# Tracing changes in a minibinder against KdsD

The target is arabinose 5-phosphate isomerase KdsD from Gammaproteobacteria.

Target sequence: MLLRVSDLMHQGDRLPRVASGSPLRDALLEITRQGLGFTCVVDPDDRLVGVYTDGDLRRTLDQHADLSGLKVDDVMTAPGKRISPDTLAAEAVRIMEDNRITALAVVDDEGHPVGALHMHDLLASGVI

Starting binder sequence: SEEIERVVEEIGELIRRVVEGMRDIEKEYEEDLEIVEKRIEKLREERRRAKGDPATEDQLWLLLIIRGYLERNLEEARYVRRQFEELERRLRR

Predicted structure:
């Protein structure tokens, strides 16, 4: 079976995102609300400029004793790992494992985030 | 046939990689939770000394959000790992 990322991804209101320049607290609230372990960071044209992930949070905790003054842009991964909606689901698993991540931003050819994919979505689909 | 056996072996290897990857991720969450818990404890002690300091309350609130986030992610990683371990057992029959 040749499922594609677009068949499985979270989209619309289920896509985690915050504006570039947002306080880190807003990114943490968005990650918590969406439950996918990361958020996209977008510019005013809705183009992906970075991601804030579990790995970024670990580095943030290591480097900062006080988090209250940070903006997401100060601590995010830019440009961030991303995949196409046309990527095969099995290839998305390989990318996640090769990079030791559990979730990926899905971005169209123009740089706009269109979805988010988590390892759990692959399991729930029965693709494996 | 040999083709079917090759596909089963490839799926099994992918599953093993996912299981090992999830174990590493779980360990990272556990370590991060230890750091967060220690900082929460320290801030609660500071709050007893400096009643109503807004900076202390803001930082404590952020750490409590981070703790909840890490706890949920650890539970999810454990769930995913267990499901892949079950798939691995089924392939060996």
């Amino acid at each position: 079976m040749l499922l594609r990322v677009s068949d499985l991804m979270h989209q619309g209101d289920r896509l985690p995102r915050v504006a570039s320049g947002s306080p880190l607290r807003d990114a943490l609230l968005e990650i918590t609300r969406q439950g996918l372990g990361f958020t996209c960071v977008v510019d005013p044209d809705d183009r992906l400029v970075g991601v804030y992930t579990d790995g970024d949070l670990r580095r943030t905790l290591d480097q900062h004793a006080d988090l209250s003054g940070l903006k997401v842009d100060d601590v995010m991964t830019a440009p961030g790992k991303r995949i196409s909606p046309d990527t095969l689901a099995a290839e998305a698993v390989r990318i996640m494992e090769d990079n030791r991540i559990t979730a990926l931003a899905v971005v169209d050819d123009e740089g706009h985030p269109v979805g988010a994919l988590h390892m759990h979505d692959l399991l729930a689909s029965g693709v494996i | 046939s040999e083709e079917i056996e090759r596909v089963v072996e490839e799926i099994g290897e992918l599953i093993r990689r996912v299981v090992e990857g999830m174990r590493d991720i779980e360990k990272e969450y556990e370590e991060d939770l230890e750091i967060v818990e220690k900082r929460i404890e320290k801030l609660r002690e500071e709050r007893r000394r400096a009643k109503g300091d807004p900076a202390t309350e803001d930082q404590l609130w952020l750490l409590l959000i981070i703790r909840g986030y890490l706890e949920r992610n650890l539970e999810e990683a454990r769930y995913v790992r267990r499901q892949f371990e079950e798939l691995e057992r089924r392939l060996r029959r």

All structures and binding effects here, however plausible, are computed predictions rather than measurements.

## 1. Leu63→Tyr

Leu63 lies in the binder's second helix and has no assignable contacts, because the starting design cannot be placed reliably on KdsD. One would expect the Leu63→Tyr variant to bind much more tightly, and it becomes the parent for the next trial. Tyr63 hydrogen-bonds to the backbone of target Ala65 and rests against target Leu67. Its ring and hydroxyl probably anchor this loop by combining packing with a bond that leucine's side chain cannot make.

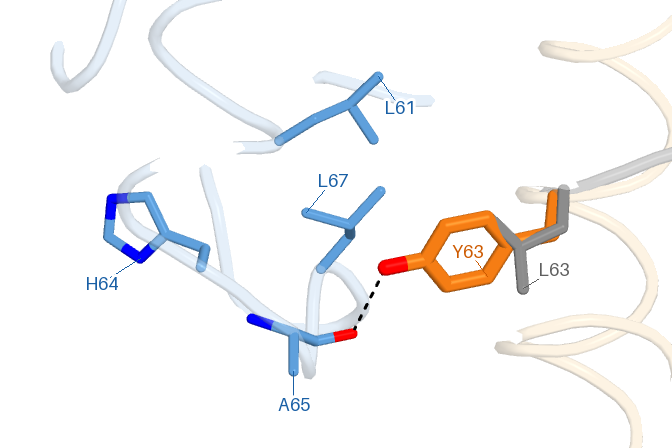
Leu63→Tyr, with the old side chain gray, the new one orange, and target Leu61, His64, Ala65 and Leu67 blue. In every panel, a dashed line is a polar contact in that particular model; a bond that most other predictions lack is treated as absent in the text.

## 2. Val18→Ala + Asp32→Phe

In helix 1, binder Val18 touches target Glu97, while binder Asp32 forms a salt bridge with target Arg58 and touches target Leu61. The variant is predicted to perform far worse than the parent. Ala18 hardly reaches Glu97, and Phe32 adds contact with target Leu57 but gives up the salt bridge. Lost packing, lost charge pairing or both could be responsible.

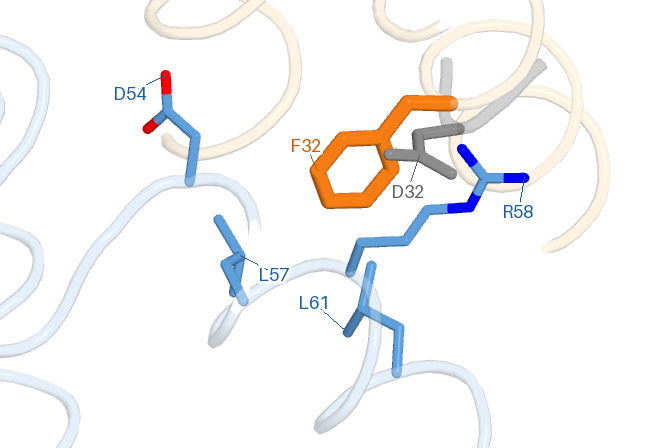
Asp32→Phe beside target Asp54, Leu57, Arg58 and Leu61.

## 3. Gln59→Lys + Glu76→Tyr + Tyr79→His

Along binder helix 2, Gln59 touches target Asp66 and bonds to the backbone of target Leu67. Glu76 lies against target His118 and His120, hydrogen-bonding to the latter, while Tyr79 has no consistent partner. As modeled, the combination appears to impair binding severely. The binder no longer has a reliable placement, so contacts cannot show which change is to blame.

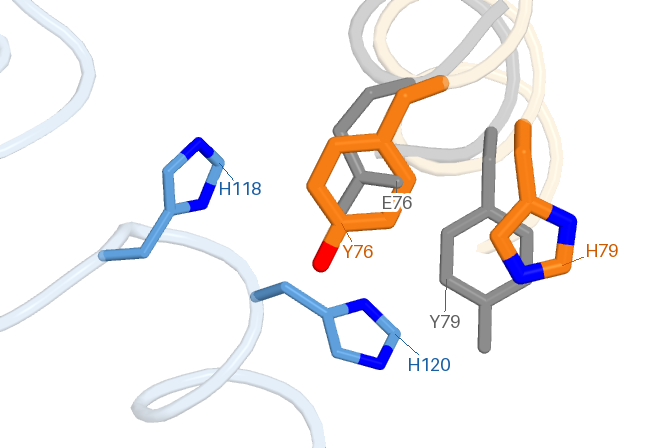
Glu76→Tyr + Tyr79→His near target His118 and His120.

## 4. Leu14→Val + Tyr63→Leu + Glu76→Leu

Binder Leu14, in helix 1, contacts target Val93 and Arg94, while Tyr63 holds the target's Ala65 loop and Glu76 meets its histidine pair. One would expect this variant to bind far more weakly than the parent. Val14 only grazes Val93, Leu63 lets go of the loop, and Leu76 keeps only His118. Reversing the first trial's gain is a likely cause, though the other changes may contribute.

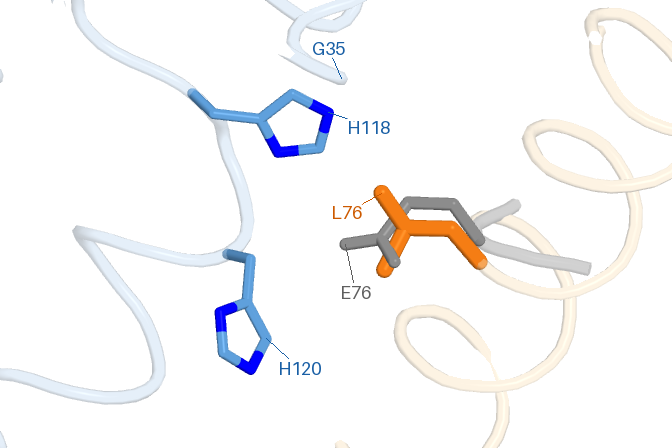
Glu76→Leu with target Gly35, His118 and His120.

## 5. Tyr69→Phe + Leu70→Arg + Tyr79→His

In binder helix 2, Tyr69 contacts target Ile31 and Leu57 and bonds to the backbones of target Gly37 and Asp54. Leu70 also touches Leu57, and Tyr79 has no steady partner. In the prediction, the variant fares far worse than the parent. Phe69 loses the hydrogen bonds, and His79 merely brushes target His120. Arg70 bonds to the Asp54 backbone but brings a charge against hydrophobic Leu57, a plausible cost that this trial does not isolate.

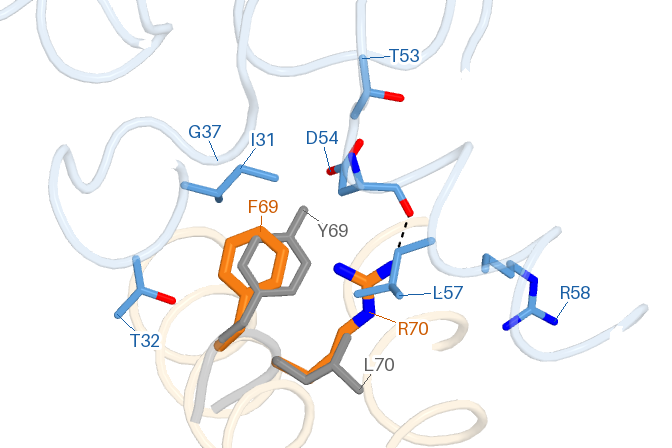
Tyr69→Phe + Leu70→Arg among target Ile31, Gly37, Asp54 and Leu57.

## 6. Val18→Leu + Leu87→Lys

Binder Val18 touches target Glu97, and Leu87, late in helix 2, touches target Ile128. The modeled pair appears to enhance binding greatly, and both changes enter the parent. Leu18 now also reaches target Val93, although binder Leu14 loses its contacts with target Val93 and Arg94. Lys87 spans target Leu123 and Ile128. Longer side chains may cover these nonpolar surfaces better, but neither change can be credited alone.

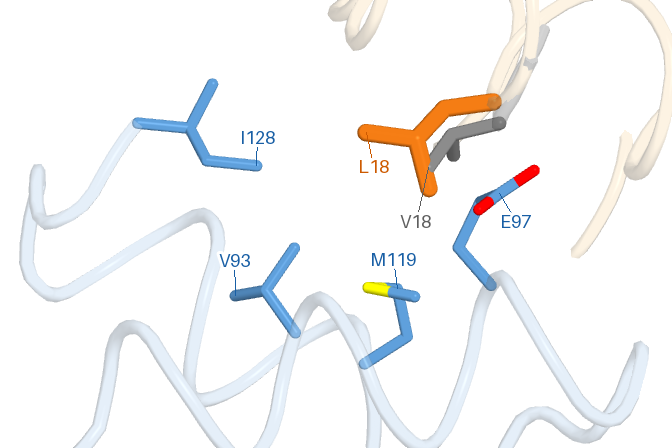
Val18→Leu near target Val93, Glu97, Met119 and Ile128.

## 7. Glu28→Asn

Binder Glu28, in helix 1, lies against target Arg58 and hydrogen-bonds to it through its own backbone. One would expect the variant to bind about as tightly as the parent, which is retained. Asn28 preserves both interactions, suggesting that they do not need a negative charge at this position.

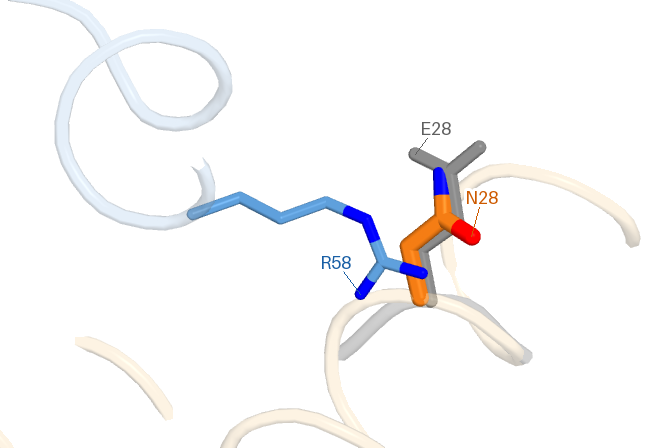
Glu28→Asn next to target Arg58.

## 8. Val19→Ile + Arg44→Glu + Tyr69→Ile

Val19 and Arg44, in binder helix 1, have no lasting target contacts, whereas Tyr69 bonds to the backbones of target Gly37 and Asp54. The variant is predicted to outperform the parent, and all three changes carry forward. Ile19 and Glu44 remain out of contact. Ile69 gives up the hydrogen bonds and nestles against target Leu28 and Ile31, while binder Gln59 gains bonds to target Asp66 and Ser68. This packing and the firmer hold on the loop may outweigh the loss, though indirect effects from helix 1 remain possible.

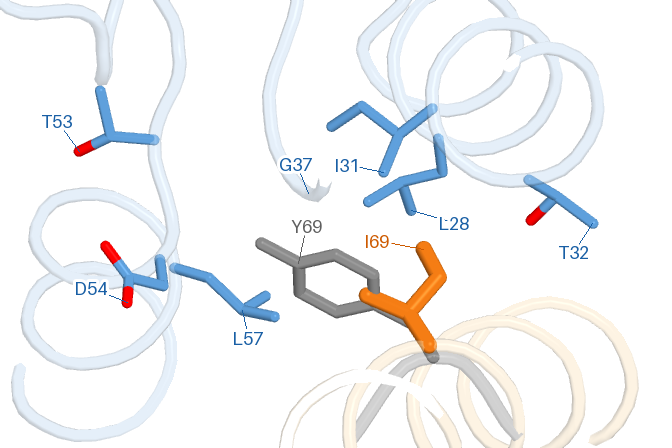
Tyr69→Ile among target Leu28, Ile31, Gly37 and Asp54.

## 9. Arg72→Glu + Glu76→Ser

In binder helix 2, Arg72 bonds to the backbone of target Thr32 and touches target Gly35, while Glu76 engages target His118 and His120. Modeled together, the changes appear to leave binding essentially unaffected, and the parent stays. Glu72 only skims Gly35, and Ser76 only skims His118. The original polar contacts may be worth little, perhaps because water can replace them.

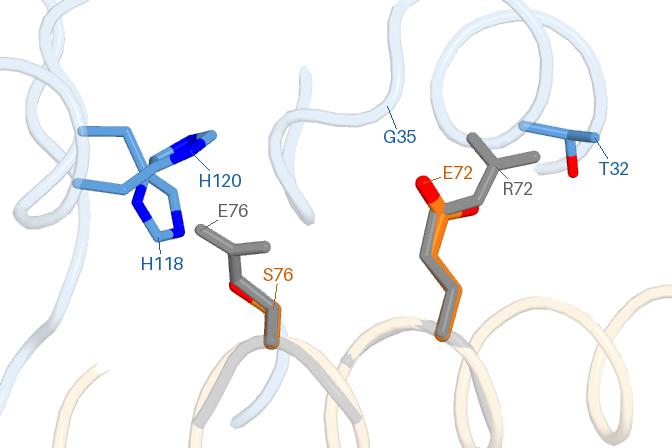
Arg72→Glu + Glu76→Ser beside target Thr32, Gly35, His118 and His120.

## 10. Arg72→Tyr + Phe84→Met

Binder Arg72 meets target Thr32 and Gly35, and Phe84, farther along helix 2, covers target Met119, Leu123 and Ile128. Predicted performance is on par with the parent, so neither change is kept. Tyr72 retains only Gly35, and Met84 only Met119. The thinner contacts do not explain the tie, though methionine may preserve enough hydrophobic character.

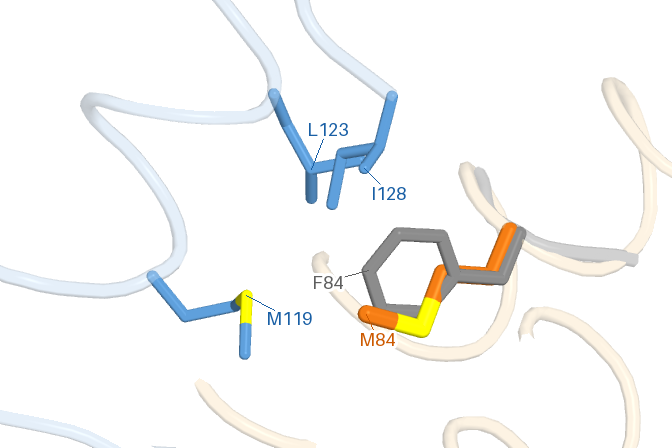
Phe84→Met with target Met119, Leu123 and Ile128.

## 11. Asp32→Trp + Asp58→Trp + Arg72→Leu

Binder Asp32 pairs with target Arg58, binder Asp58 in helix 2 grazes target Arg25, and Arg72 bonds to target Thr32. One would expect this variant to bind much more weakly than the parent. Both tryptophans add packing, while Leu72 loses contact. Target Arg58 loses its salt bridges to binder positions 31 and 32, gaining one to binder Glu28. As in trial 2, an aromatic residue at 32 accompanies a large loss, suggesting that bulk cannot replace this acid.

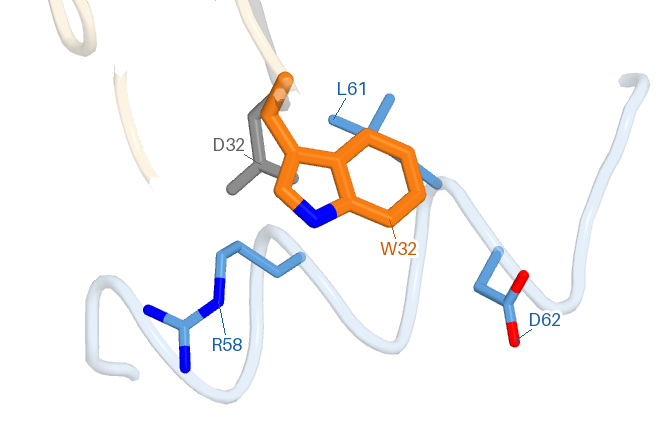
Asp32→Trp beside target Arg58, Leu61 and Asp62.

## 12. Tyr79→Leu

In the current parent, binder Tyr79 leans on target His120. The modeled change appears to make little difference to binding and is not adopted. Leu79 has no persistent target contact, so the ring's interaction with the histidine seems dispensable.

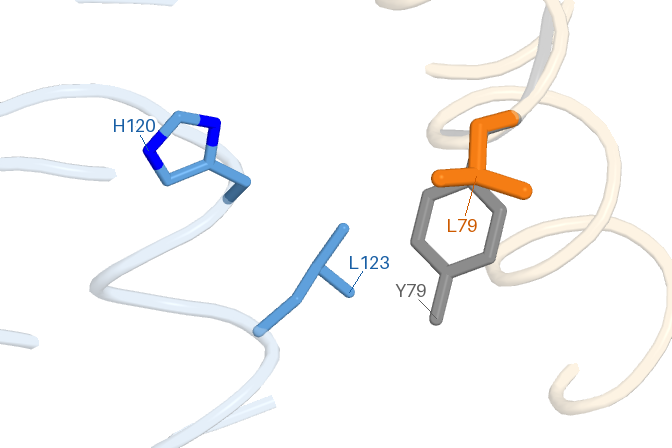
Tyr79→Leu near target His120 and Leu123.

## 13. Tyr29→Phe + Ile66→Asn + Glu76→Ile

Binder Tyr29, in helix 1, hydrogen-bonds to target Asp54. In helix 2, Ile66 sits against target Leu28 and Leu57, and Glu76 meets the target histidines. The variant is computed to perform worse than the parent. Phe29 loses its bond, Asn66 loses Leu57, and Ile76 makes only glancing contacts. A polar amide beside the leucines is a reasonable suspect, since the Glu76 contacts seem expendable in trial 9.

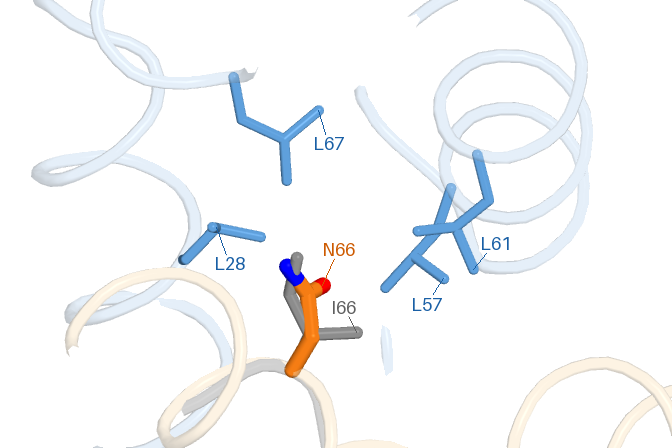
Ile66→Asn among target Leu28, Leu57, Leu61 and Leu67.

## 14. Gln59→Leu + Ile66→Glu + Leu70→Phe

Binder Gln59 hydrogen-bonds along target Asp66, Leu67 and Ser68. Binder Ile66 touches target Leu28 and, like Leu70, target Leu57. In the model, this combination appears to impair binding. Leu59 touches the loop without bonding to it, while Glu66 and Phe70 both contact target Leu57 and Leu61. The missing bonds and a carboxylate among leucines are both plausible costs.

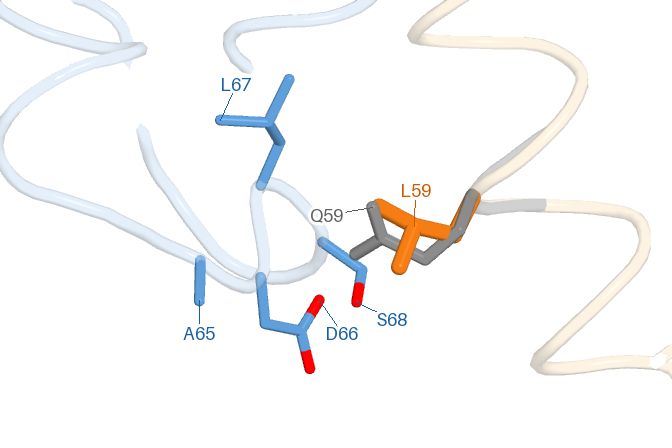
Gln59→Leu alongside target Ala65, Asp66, Leu67 and Ser68.

## 15. Ile66→Lys

Binder Ile66, which bridges target Leu28 and Leu57, now changes alone. One would expect the variant to bind far more weakly than the parent. No dependable bound arrangement emerges. Burying a charge among leucines is probably too costly, consistent with the declines in the variants carrying asparagine or glutamate here.

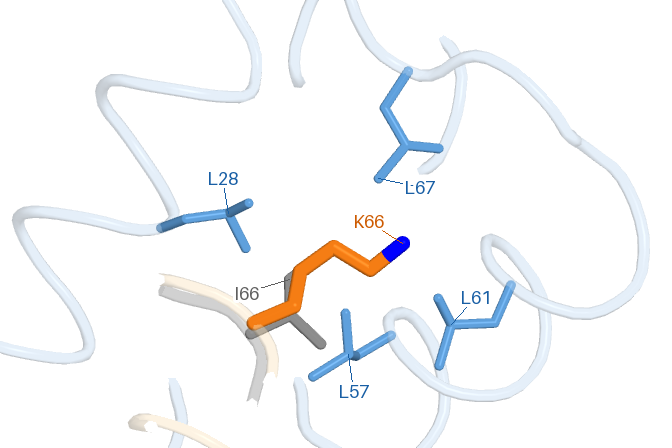
Ile66→Lys with target Leu28, Leu57, Leu61 and Leu67.

## 16. Glu28→Asn + Tyr29→Phe + Gln59→Asn

Binder Glu28 contacts target Arg58, Tyr29 bonds to target Asp54, and Gln59 bonds to the target's Asp66 loop. The variant is predicted to perform on par with the parent, which stays. Asn28 adds a hydrogen bond to Arg58, Phe29 keeps only its packing, and Asn59 bonds to target Asp66 and the backbones of target Leu67 and Ser68. The shorter amide seems adequate at 59, and the lost hydroxyl at 29 is either minor or offset.

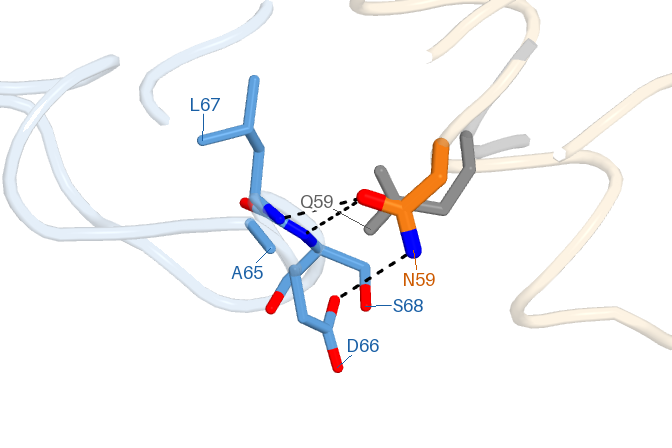
Gln59→Asn alongside target Ala65, Asp66, Leu67 and Ser68.

## The final design and what KdsD favors

The best design comes from trial 8 and is predicted to bind far better than the start. It carries Val18→Leu + Val19→Ile + Arg44→Glu + Leu63→Tyr + Tyr69→Ile + Leu87→Lys.

Final binder sequence: SEEIERVVEEIGELIRRLIEGMRDIEKEYEEDLEIVEKRIEKLEEERRRAKGDPATEDQLWLYLIIRGILERNLEEARYVRRQFEEKERRLRR

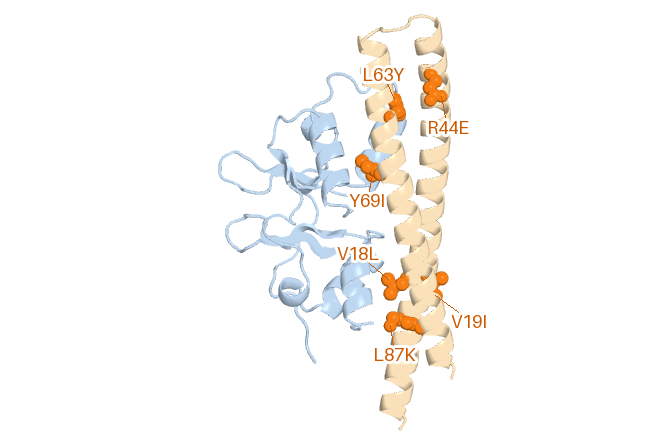
The final complex, with the target pale blue, the binder pale orange and side chains that differ from the start as orange spheres.

The predictions favor a hydrophobic face on binder helix 2, with Ile66, Ile69 and Leu70 covering target Leu28, Ile31 and Leu57. They also favor binder Tyr63 and an amide at 59 against the target loop from Ala65 to Ser68. Tyr63 and Ile66 have the clearest support, since each position is tested alone. Combined changes suggest keeping an acid at binder position 32 for target Arg58, leucine at 18 for target Val93, and a long side chain at 87 for target Leu123 and Ile128.

Binder positions 28 and 79 tolerate the replacements tried, and the hydrogen bonds from 29, 69, 72 and 76 look optional. The predictions argue against leucine at 63 and charged or polar residues at 66, and more tentatively against aromatics at 32 and arginine at 70.